Engineer: Which surface does this nanobody cover? The target is an ABM domain-containing protein from Acidimicrobiales, possibly just one domain of it.

Target: MDVSTIAIATFRCSPEGRSALTDFLSGEEGLSVTRAYEGAIRIETLLSNDSDDVILYEEWESVEHHQAYLGWRVETGLADFMSSNGIEFEISYHELSSI

Starting binder: QVQLVESGGGLVQAGGSLRLSCAASGSIYSIYTMGWYRQAPGKQRELVAAILSERYTEYADSVKGRFTISRDNAKNTVYLQMNSLKPGDTAVYYCNLKQWINNYRRRYWGQGTQVTVSS

Computed backbone of the complex, before any changes:
């Protein structure tokens, strides 16, 4: 498998939820851990101008690598964090195009 | 710009122990991981263990409870204590360093050290 995958994680937040999420993502348990996880290649954070959404553009070696990472986050508290802050999120997988 | 020097491999009987070491030098940023991958003949290289910090380590399922990764912050050195070794642990073990430049991963590899576990 030579082709990496792009995971788009969209977090739908209130203003307070966005503040809590961005604090988490920038902290010691946030994206530095994500970047270190096996299979992570590139992680960018996008802050929506038209809503309080936060979008992560993530390049991973495979869908399986990202799913293992997400499973680990869920087991270590992600679901509780999202619920407590009123955050809903979804993940979609994509292939980067040369267009 | 990053050099990794491994040591500690060798031949050991099943049930035995080895300790691998890897020292890093060169252009190393403030946030990076070190770890160990292994490759047996005819197989793909696989993660064994990695450490970002004292609080964040990763292990392959096949080695949990038997292997322990640690680092000496003063020496930029990572260690892999391998206990209860099995013939299936036989492989070339590669030291690895990962750091990020403009949010892109950069990986660096050692030369590899042979670990052979006889039954």
């Amino acid at each position: 498998m030579d082709v990496s995958t792009i995971a788009i994680a969209t977090f739908r937040c209130s203003p307070e939820g966005r503040s809590a999420l961005t604090d988490f993502l920038s902290g010691e348990e946030g994206l530095s851990v994500t970047r270190a996880y096996e299979g992570a290649i590139r992680i960018e954070t996008l802050l929506s101008n038209d809503s309080d959404d936060v979008i992560l553009y993530e390049e991973w070696e495979s869908v399986e690598h990202h799913q293992a990472y997400l499973g680990w986050r869920v087991e270590t508290g992600l679901a509780d964090f999202m619920s407590s802050n009123g955050i809903e999120f979804e993940i979609s997988y994509h292939e980067l195009s040369s267009i | 710009q990053v050099q990794l020097v491994e040591s500690g491999g060798g031949l050991v009987q099943a049930g035995g122990s080895l300790r691998l070491s890897c020292a890093a030098s060169g252009s190393i940023y403030s946030i990076y991981t070190m770890g160990w991958y292994r490759q047996a003949p005819g197989k793909q290289r696989e993660l064994v263990a990695a450490i970002l910090s004292e609080r964040y380590t990763e292990y392959a399922d096949s080695v949990k409870g038997r292997f322990t990764i640690s680092r000496d912050n003063a020496k930029n050195t990572v260690y892999l204590q391998m206990n209860s070794l099995k013939p299936g642990d036989t492989a070339v073990y590669y030291c690895n360093l990962k750091q990020w430049i403009n949010n892109y991963r950069r990986r660096y590899w050692g030369q590899g050290t042979q670990v052979t576990v006889s039954s």

Analyst: It covers a helix, the neighbouring strand and several glutamate-bearing loops. All structures and binding changes here are computational predictions, not observations. Numbering runs sequentially along each chain.

Engineer: Binder L52, in CDR2, rests on the target helix at V33 and A36. Would L52M make a poorer binder?

Analyst: Yes, a poorer one is predicted. No reliable pose emerges, but branched leucine may fit this patch better than flexible methionine.

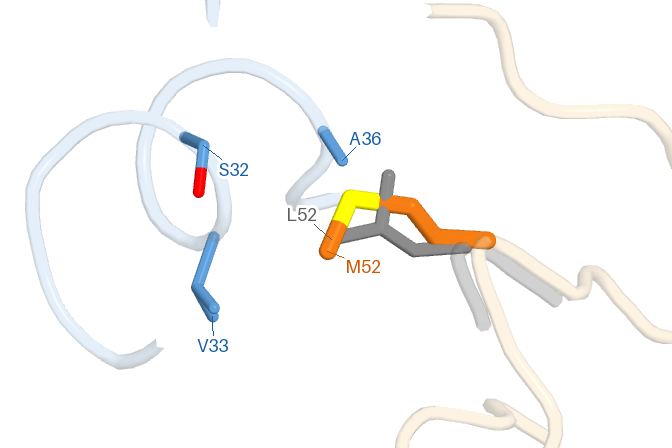
L52M near target S32, V33 and A36, with the old side chain gray, the new orange and target residues blue. Here and below, any dashes link polar atoms that lie close in one sampled model; some don't hold up in repeat predictions, and the text doesn't count them.

Engineer: Binder E58 hydrogen-bonds to the target's E38 backbone, and N103, in CDR3, to target R35 and E44. Does E58V with N103H help or hurt?

Analyst: It hurts predicted binding. The pose is uncertain, and either substitution could cost hydrogen bonds.

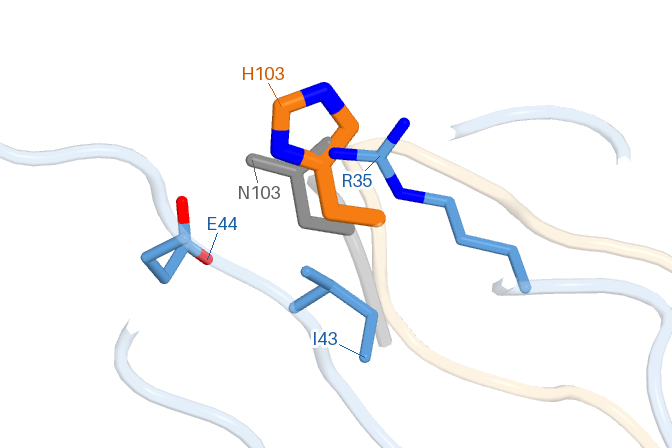
N103H near target R35, I43 and E44.

Engineer: Binder R55 pairs with target E28, while R105 bonds to the target backbone at A40 and I41 and pairs with E61. How should R55K with R105S rank against the parent sequence, the best so far?

Analyst: Far below it in predicted binding, with no dependable pose. Serine cannot replace arginine's salt bridge, though R55K may contribute.

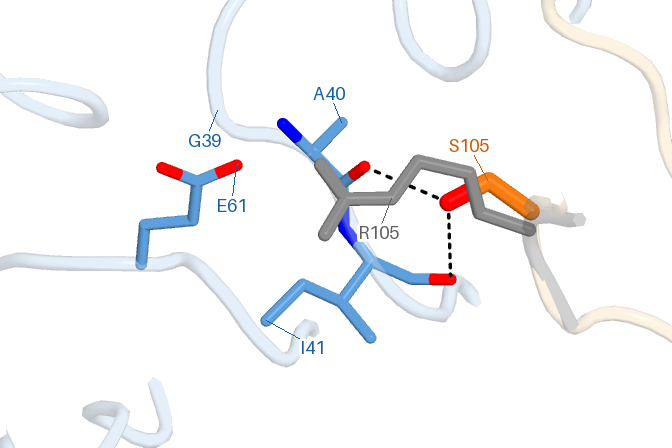
R105S near target G39, A40, I41 and E61.

Engineer: Suppose E58Q alone alters the binder's contact with the target's E38 backbone. Would binding suffer?

Analyst: No, it is predicted to improve, so E58Q stays. Glutamine keeps the hydrogen bond and also lies against target Y37. Removing negative charge beside E38 probably eases repulsion.

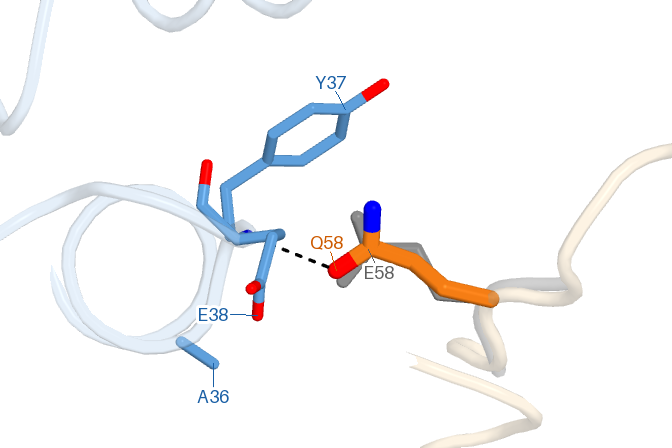
E58Q near target A36, Y37 and E38.

Engineer: Binder Y29, in CDR1, makes no lasting target contact. Does Y29S help or hurt?

Analyst: It helps in the model and is kept. Serine makes no lasting contact either, so the interface doesn't explain the gain.

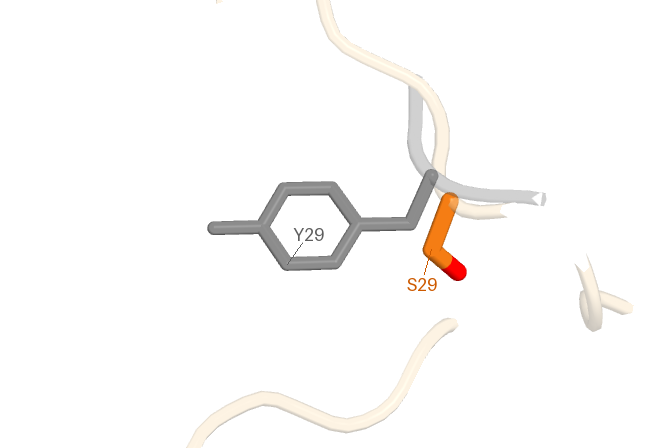
Y29S, with no target residue close enough to draw.

Engineer: Binder N103 bonds to target R35, E44 and the I43 backbone. Where does the N103L variant rank?

Analyst: Far below the parent sequence in predicted binding, without a trustworthy pose. Leucine is similar in size but its side chain cannot hydrogen-bond, which suggests that the amide matters beside these charged residues.

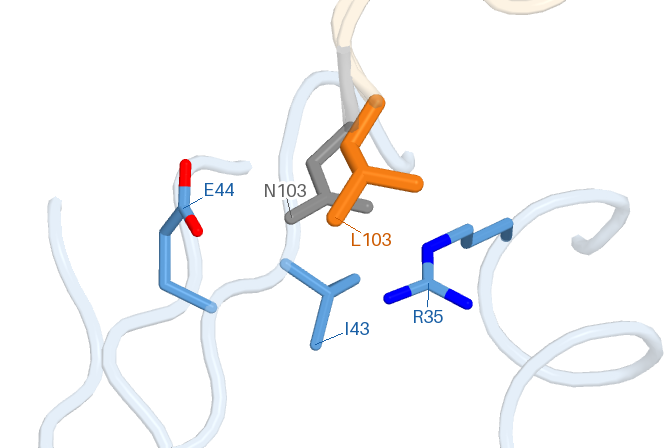
N103L near target R35, I43 and E44.

Engineer: Binder W100 leans on target R35 and A36, and R105 holds target A40, I41 and E61. Would W100F with R105I weaken binding?

Analyst: Yes, greatly, the model predicts, and the placement becomes uncertain. Either the smaller ring or the missing positive charge could be responsible.

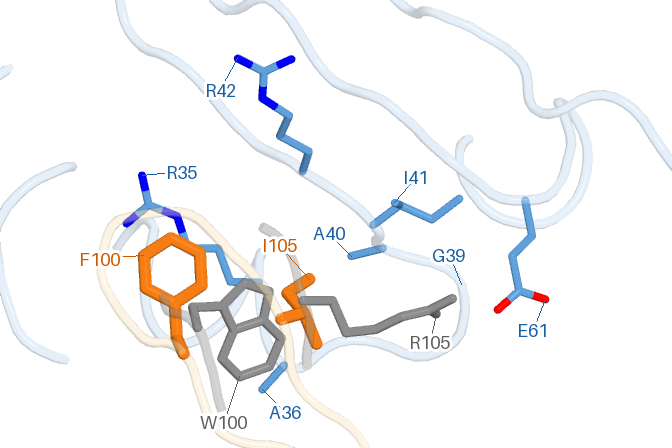
W100F and R105I near target R35, A36, A40, I41 and E61.

Engineer: Binder I31, in CDR1, only grazes target S32. Does I31D help or hurt?

Analyst: It helps predicted binding and is carried forward. Aspartate finds no steady partner, but binder L52 gains target Y37 and W72, and binder S53 bonds to target E29. Binder R55 loses a salt bridge to E29, and Y56 leaves target V33. The benefit may come indirectly from CDR2 resettling.

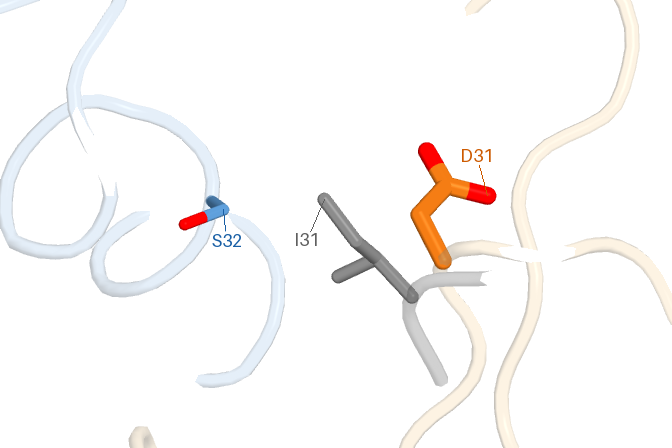
I31D near target S32.

Engineer: Binder R55 and Y56 both touch target E29, and Y56 also meets target W72 and T76. How does R55K with Y56D rank?

Analyst: Below the parent sequence, by prediction. Lysine still touches E29, while aspartate keeps W72, loses T76 and brings negative charge close to E29. Repulsion is plausible, though neither substitution is isolated.

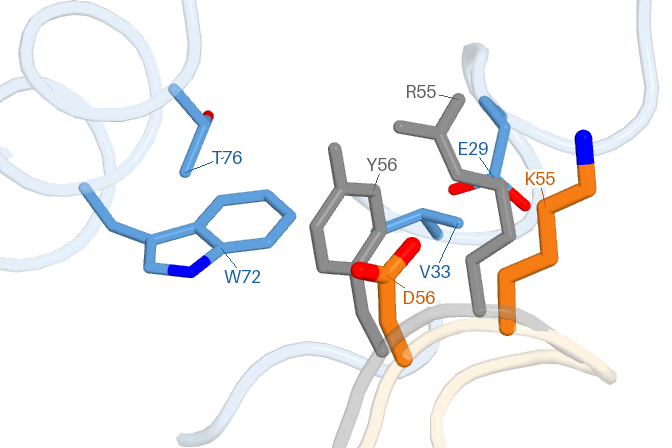
R55K and Y56D near target E29, V33, W72 and T76.

Engineer: Binder Y56 has those same contacts, and N103 bonds to target E44. Suppose Y56W and N103P were present. Would the binder be poorer?

Analyst: Yes, far poorer in the model. Tryptophan shifts onto target V33, A36 and Y37 while keeping W72, and binder L52 loses Y37 and W72. Proline touches target R42 and E44 and makes a backbone bond with I43, but lacks the E44 hydrogen bond. That loss, or crowding in CDR2, may outweigh the added contacts.

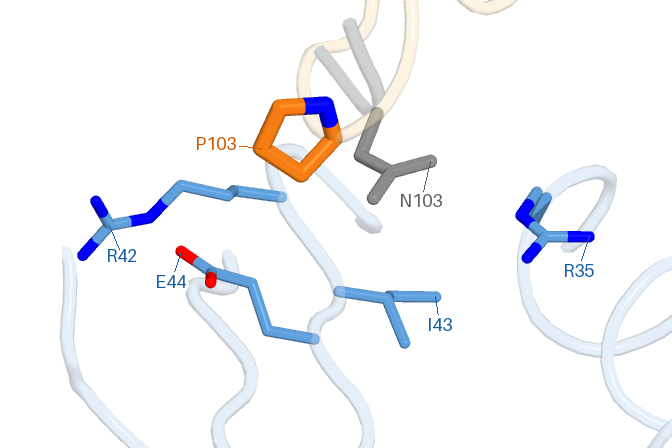
N103P near target R35, R42, I43 and E44.

Engineer: Neither binder T57 in CDR2 nor R106 in CDR3 consistently touches the target. Does T57S with R106H help or hurt?

Analyst: The pair is predicted to help, and both stay. Neither new residue engages the target steadily, so the cause is unclear.

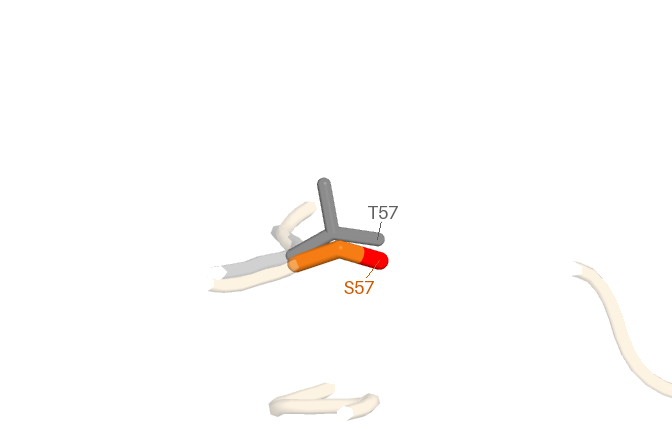
T57S, with no target residue close enough to draw.

Engineer: Binder S53, in CDR2, brushes target E28, E29 and V33. Where does S53Y rank?

Analyst: Far below the parent sequence in computed binding. Tyrosine merely skims target S32, and binder Y56 loses target T76. The ring may be too bulky here.

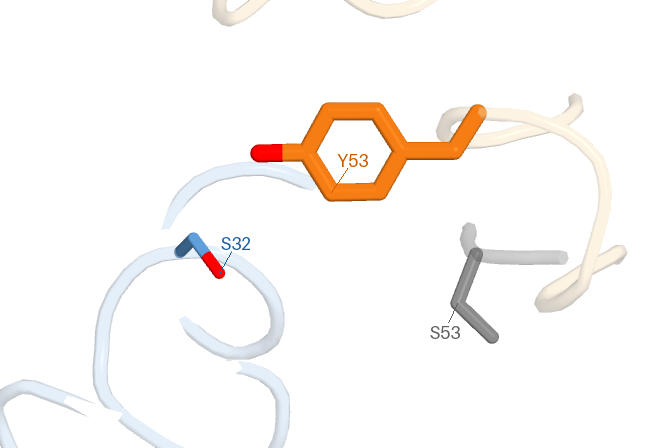
S53Y near target S32, with the old binder overlaid on the new pose.

Engineer: Binder T33, in CDR1, sits against target A36. Would T33S make a poorer binder?

Analyst: No, it is predicted to be about as good, and the parent sequence stands. Serine hardly reaches A36, suggesting that threonine's methyl adds little.

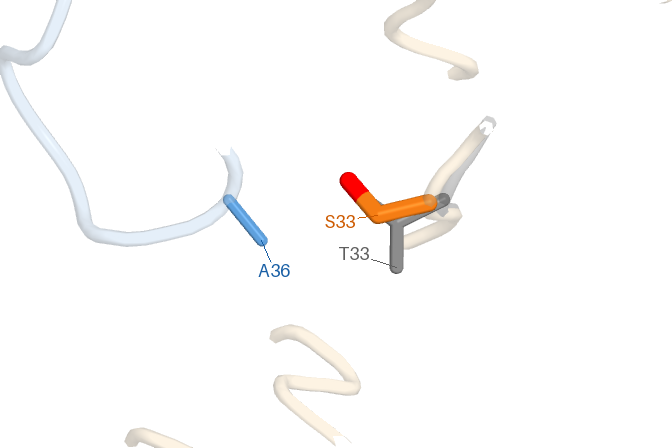
T33S near target A36.

Engineer: Binder Q58 contacts target Y37 and the E38 backbone, while Y104 lies against target R42 and hydrogen-bonds to it. Does Q58H with Y104D help or hurt?

Analyst: It hurts predicted binding badly. Histidine keeps Y37 but loses the backbone bond, aspartate forms a salt bridge with R42, and binder W100 leaves target A36. The new charge pair apparently cannot offset the combined losses.

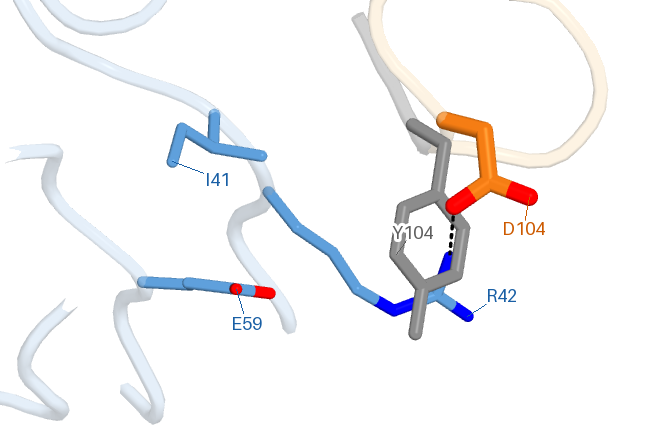
Y104D near target I41, R42 and E59.

Engineer: Binder Q99, in CDR3, has no stable target partner. How does Q99D rank?

Analyst: Level with the parent sequence in the model, so it is not adopted. D99 has no partner either. Binder D31 gains a salt bridge to target R35, and W100 trades target A36 for A40, without evident net benefit.

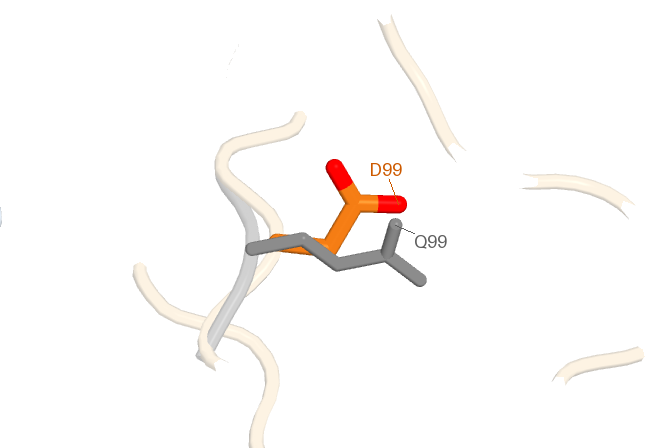
Q99D, with no target residue close enough to draw.

Engineer: Suppose the binder carried both T33S, at the contact with target A36, and Q99D, away from any steady contact. Would it be poorer?

Analyst: No, it is predicted to be better, and both are kept. S33 rests on A36, binder D31 pairs with target R35, and W100 bonds to that arginine's backbone. W100 loses A36, and binder R107 its salt bridge to target E61. Neither substitution helps alone, so together they may let the loops settle around R35.

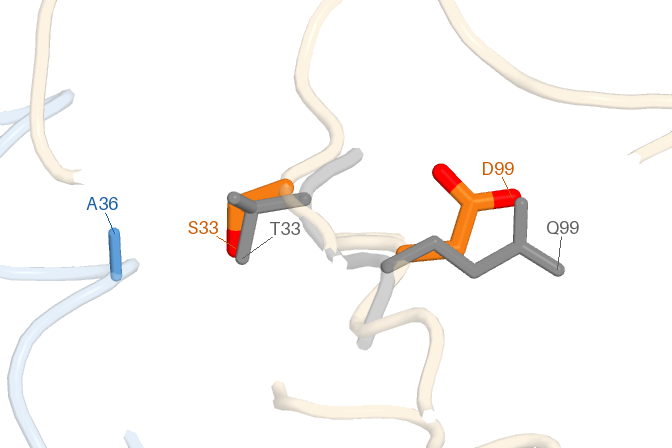
T33S and Q99D, with target A36.

Engineer: Binder R55 now pairs with target E29, and R105 still holds target A40, I41 and E61. Does R55S with R105P help or hurt?

Analyst: It hurts severely in the prediction. Serine hydrogen-bonds to E29, proline only touches I41, and the binder's D31 and W100 bonds to target R35 disappear. Proline lacks both the charge and a backbone NH, a likely cost, though R55S also removes a salt bridge.

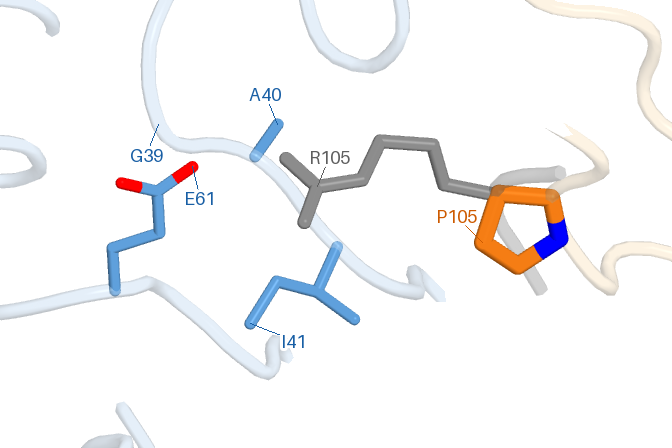
R105P near target G39, A40, I41 and E61.

Engineer: Binder L52 nestles among target V33, A36, Y37 and W72. Where does L52F rank?

Analyst: Far below the parent sequence in predicted binding. Phenylalanine keeps those neighbours, but binder L47 loses its contact with target E38, and Q58 its bond there. The larger ring probably pushes that edge away.

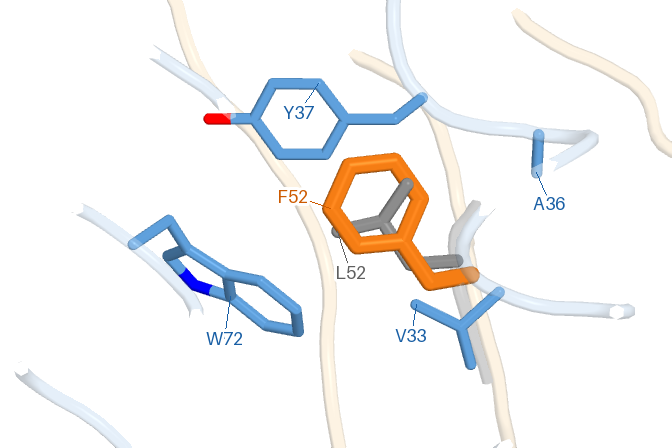
L52F near target V33, A36, Y37 and W72.

Engineer: Which variant is best overall?

Analyst: The one carrying Y29S, I31D, T33S, T57S, E58Q, Q99D and R106H. It is predicted to bind far better than the start, with a confidently modelled interface.

Final binder: QVQLVESGGGLVQAGGSLRLSCAASGSISSDYSMGWYRQAPGKQRELVAAILSERYSQYADSVKGRFTISRDNAKNTVYLQMNSLKPGDTAVYYCNLKDWINNYRHRYWGQGTQVTVSS

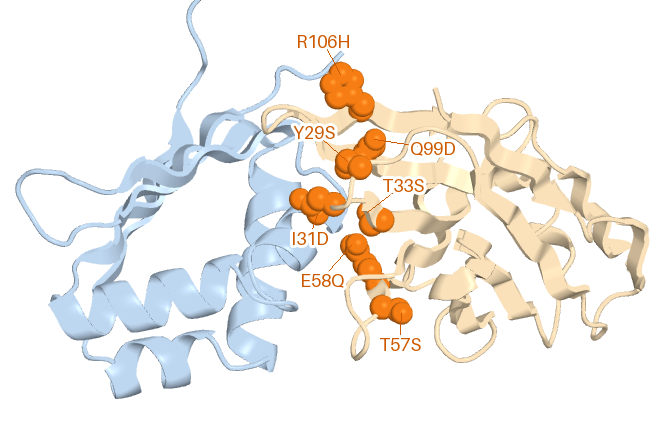
The final complex, with the target pale blue, the binder pale orange and substituted side chains as orange spheres.

Engineer: What does this target want from a binder?

Analyst: In CDR2, the predictions favor leucine at 52 on the hydrophobic patch, a small residue at 53, tyrosine at 56 against target W72 and T76, and neutral glutamine at 58 for the target's E38 backbone. Framework Y37 and L47 also meet E38. Binder D31 and W100 hold target R35, apparently aided by S33 and D99 together.

Along the strand, they favor binder N103's amide for target E44, Y104 for target R42, and R105 for the target backbone and E61, although positions 56, 100, 104 and 105 change only in paired substitutions. They argue against extra bulk at binder 52 or 53, negative charge at 56 or 58, a nonpolar residue at 103, and giving up arginine at 105.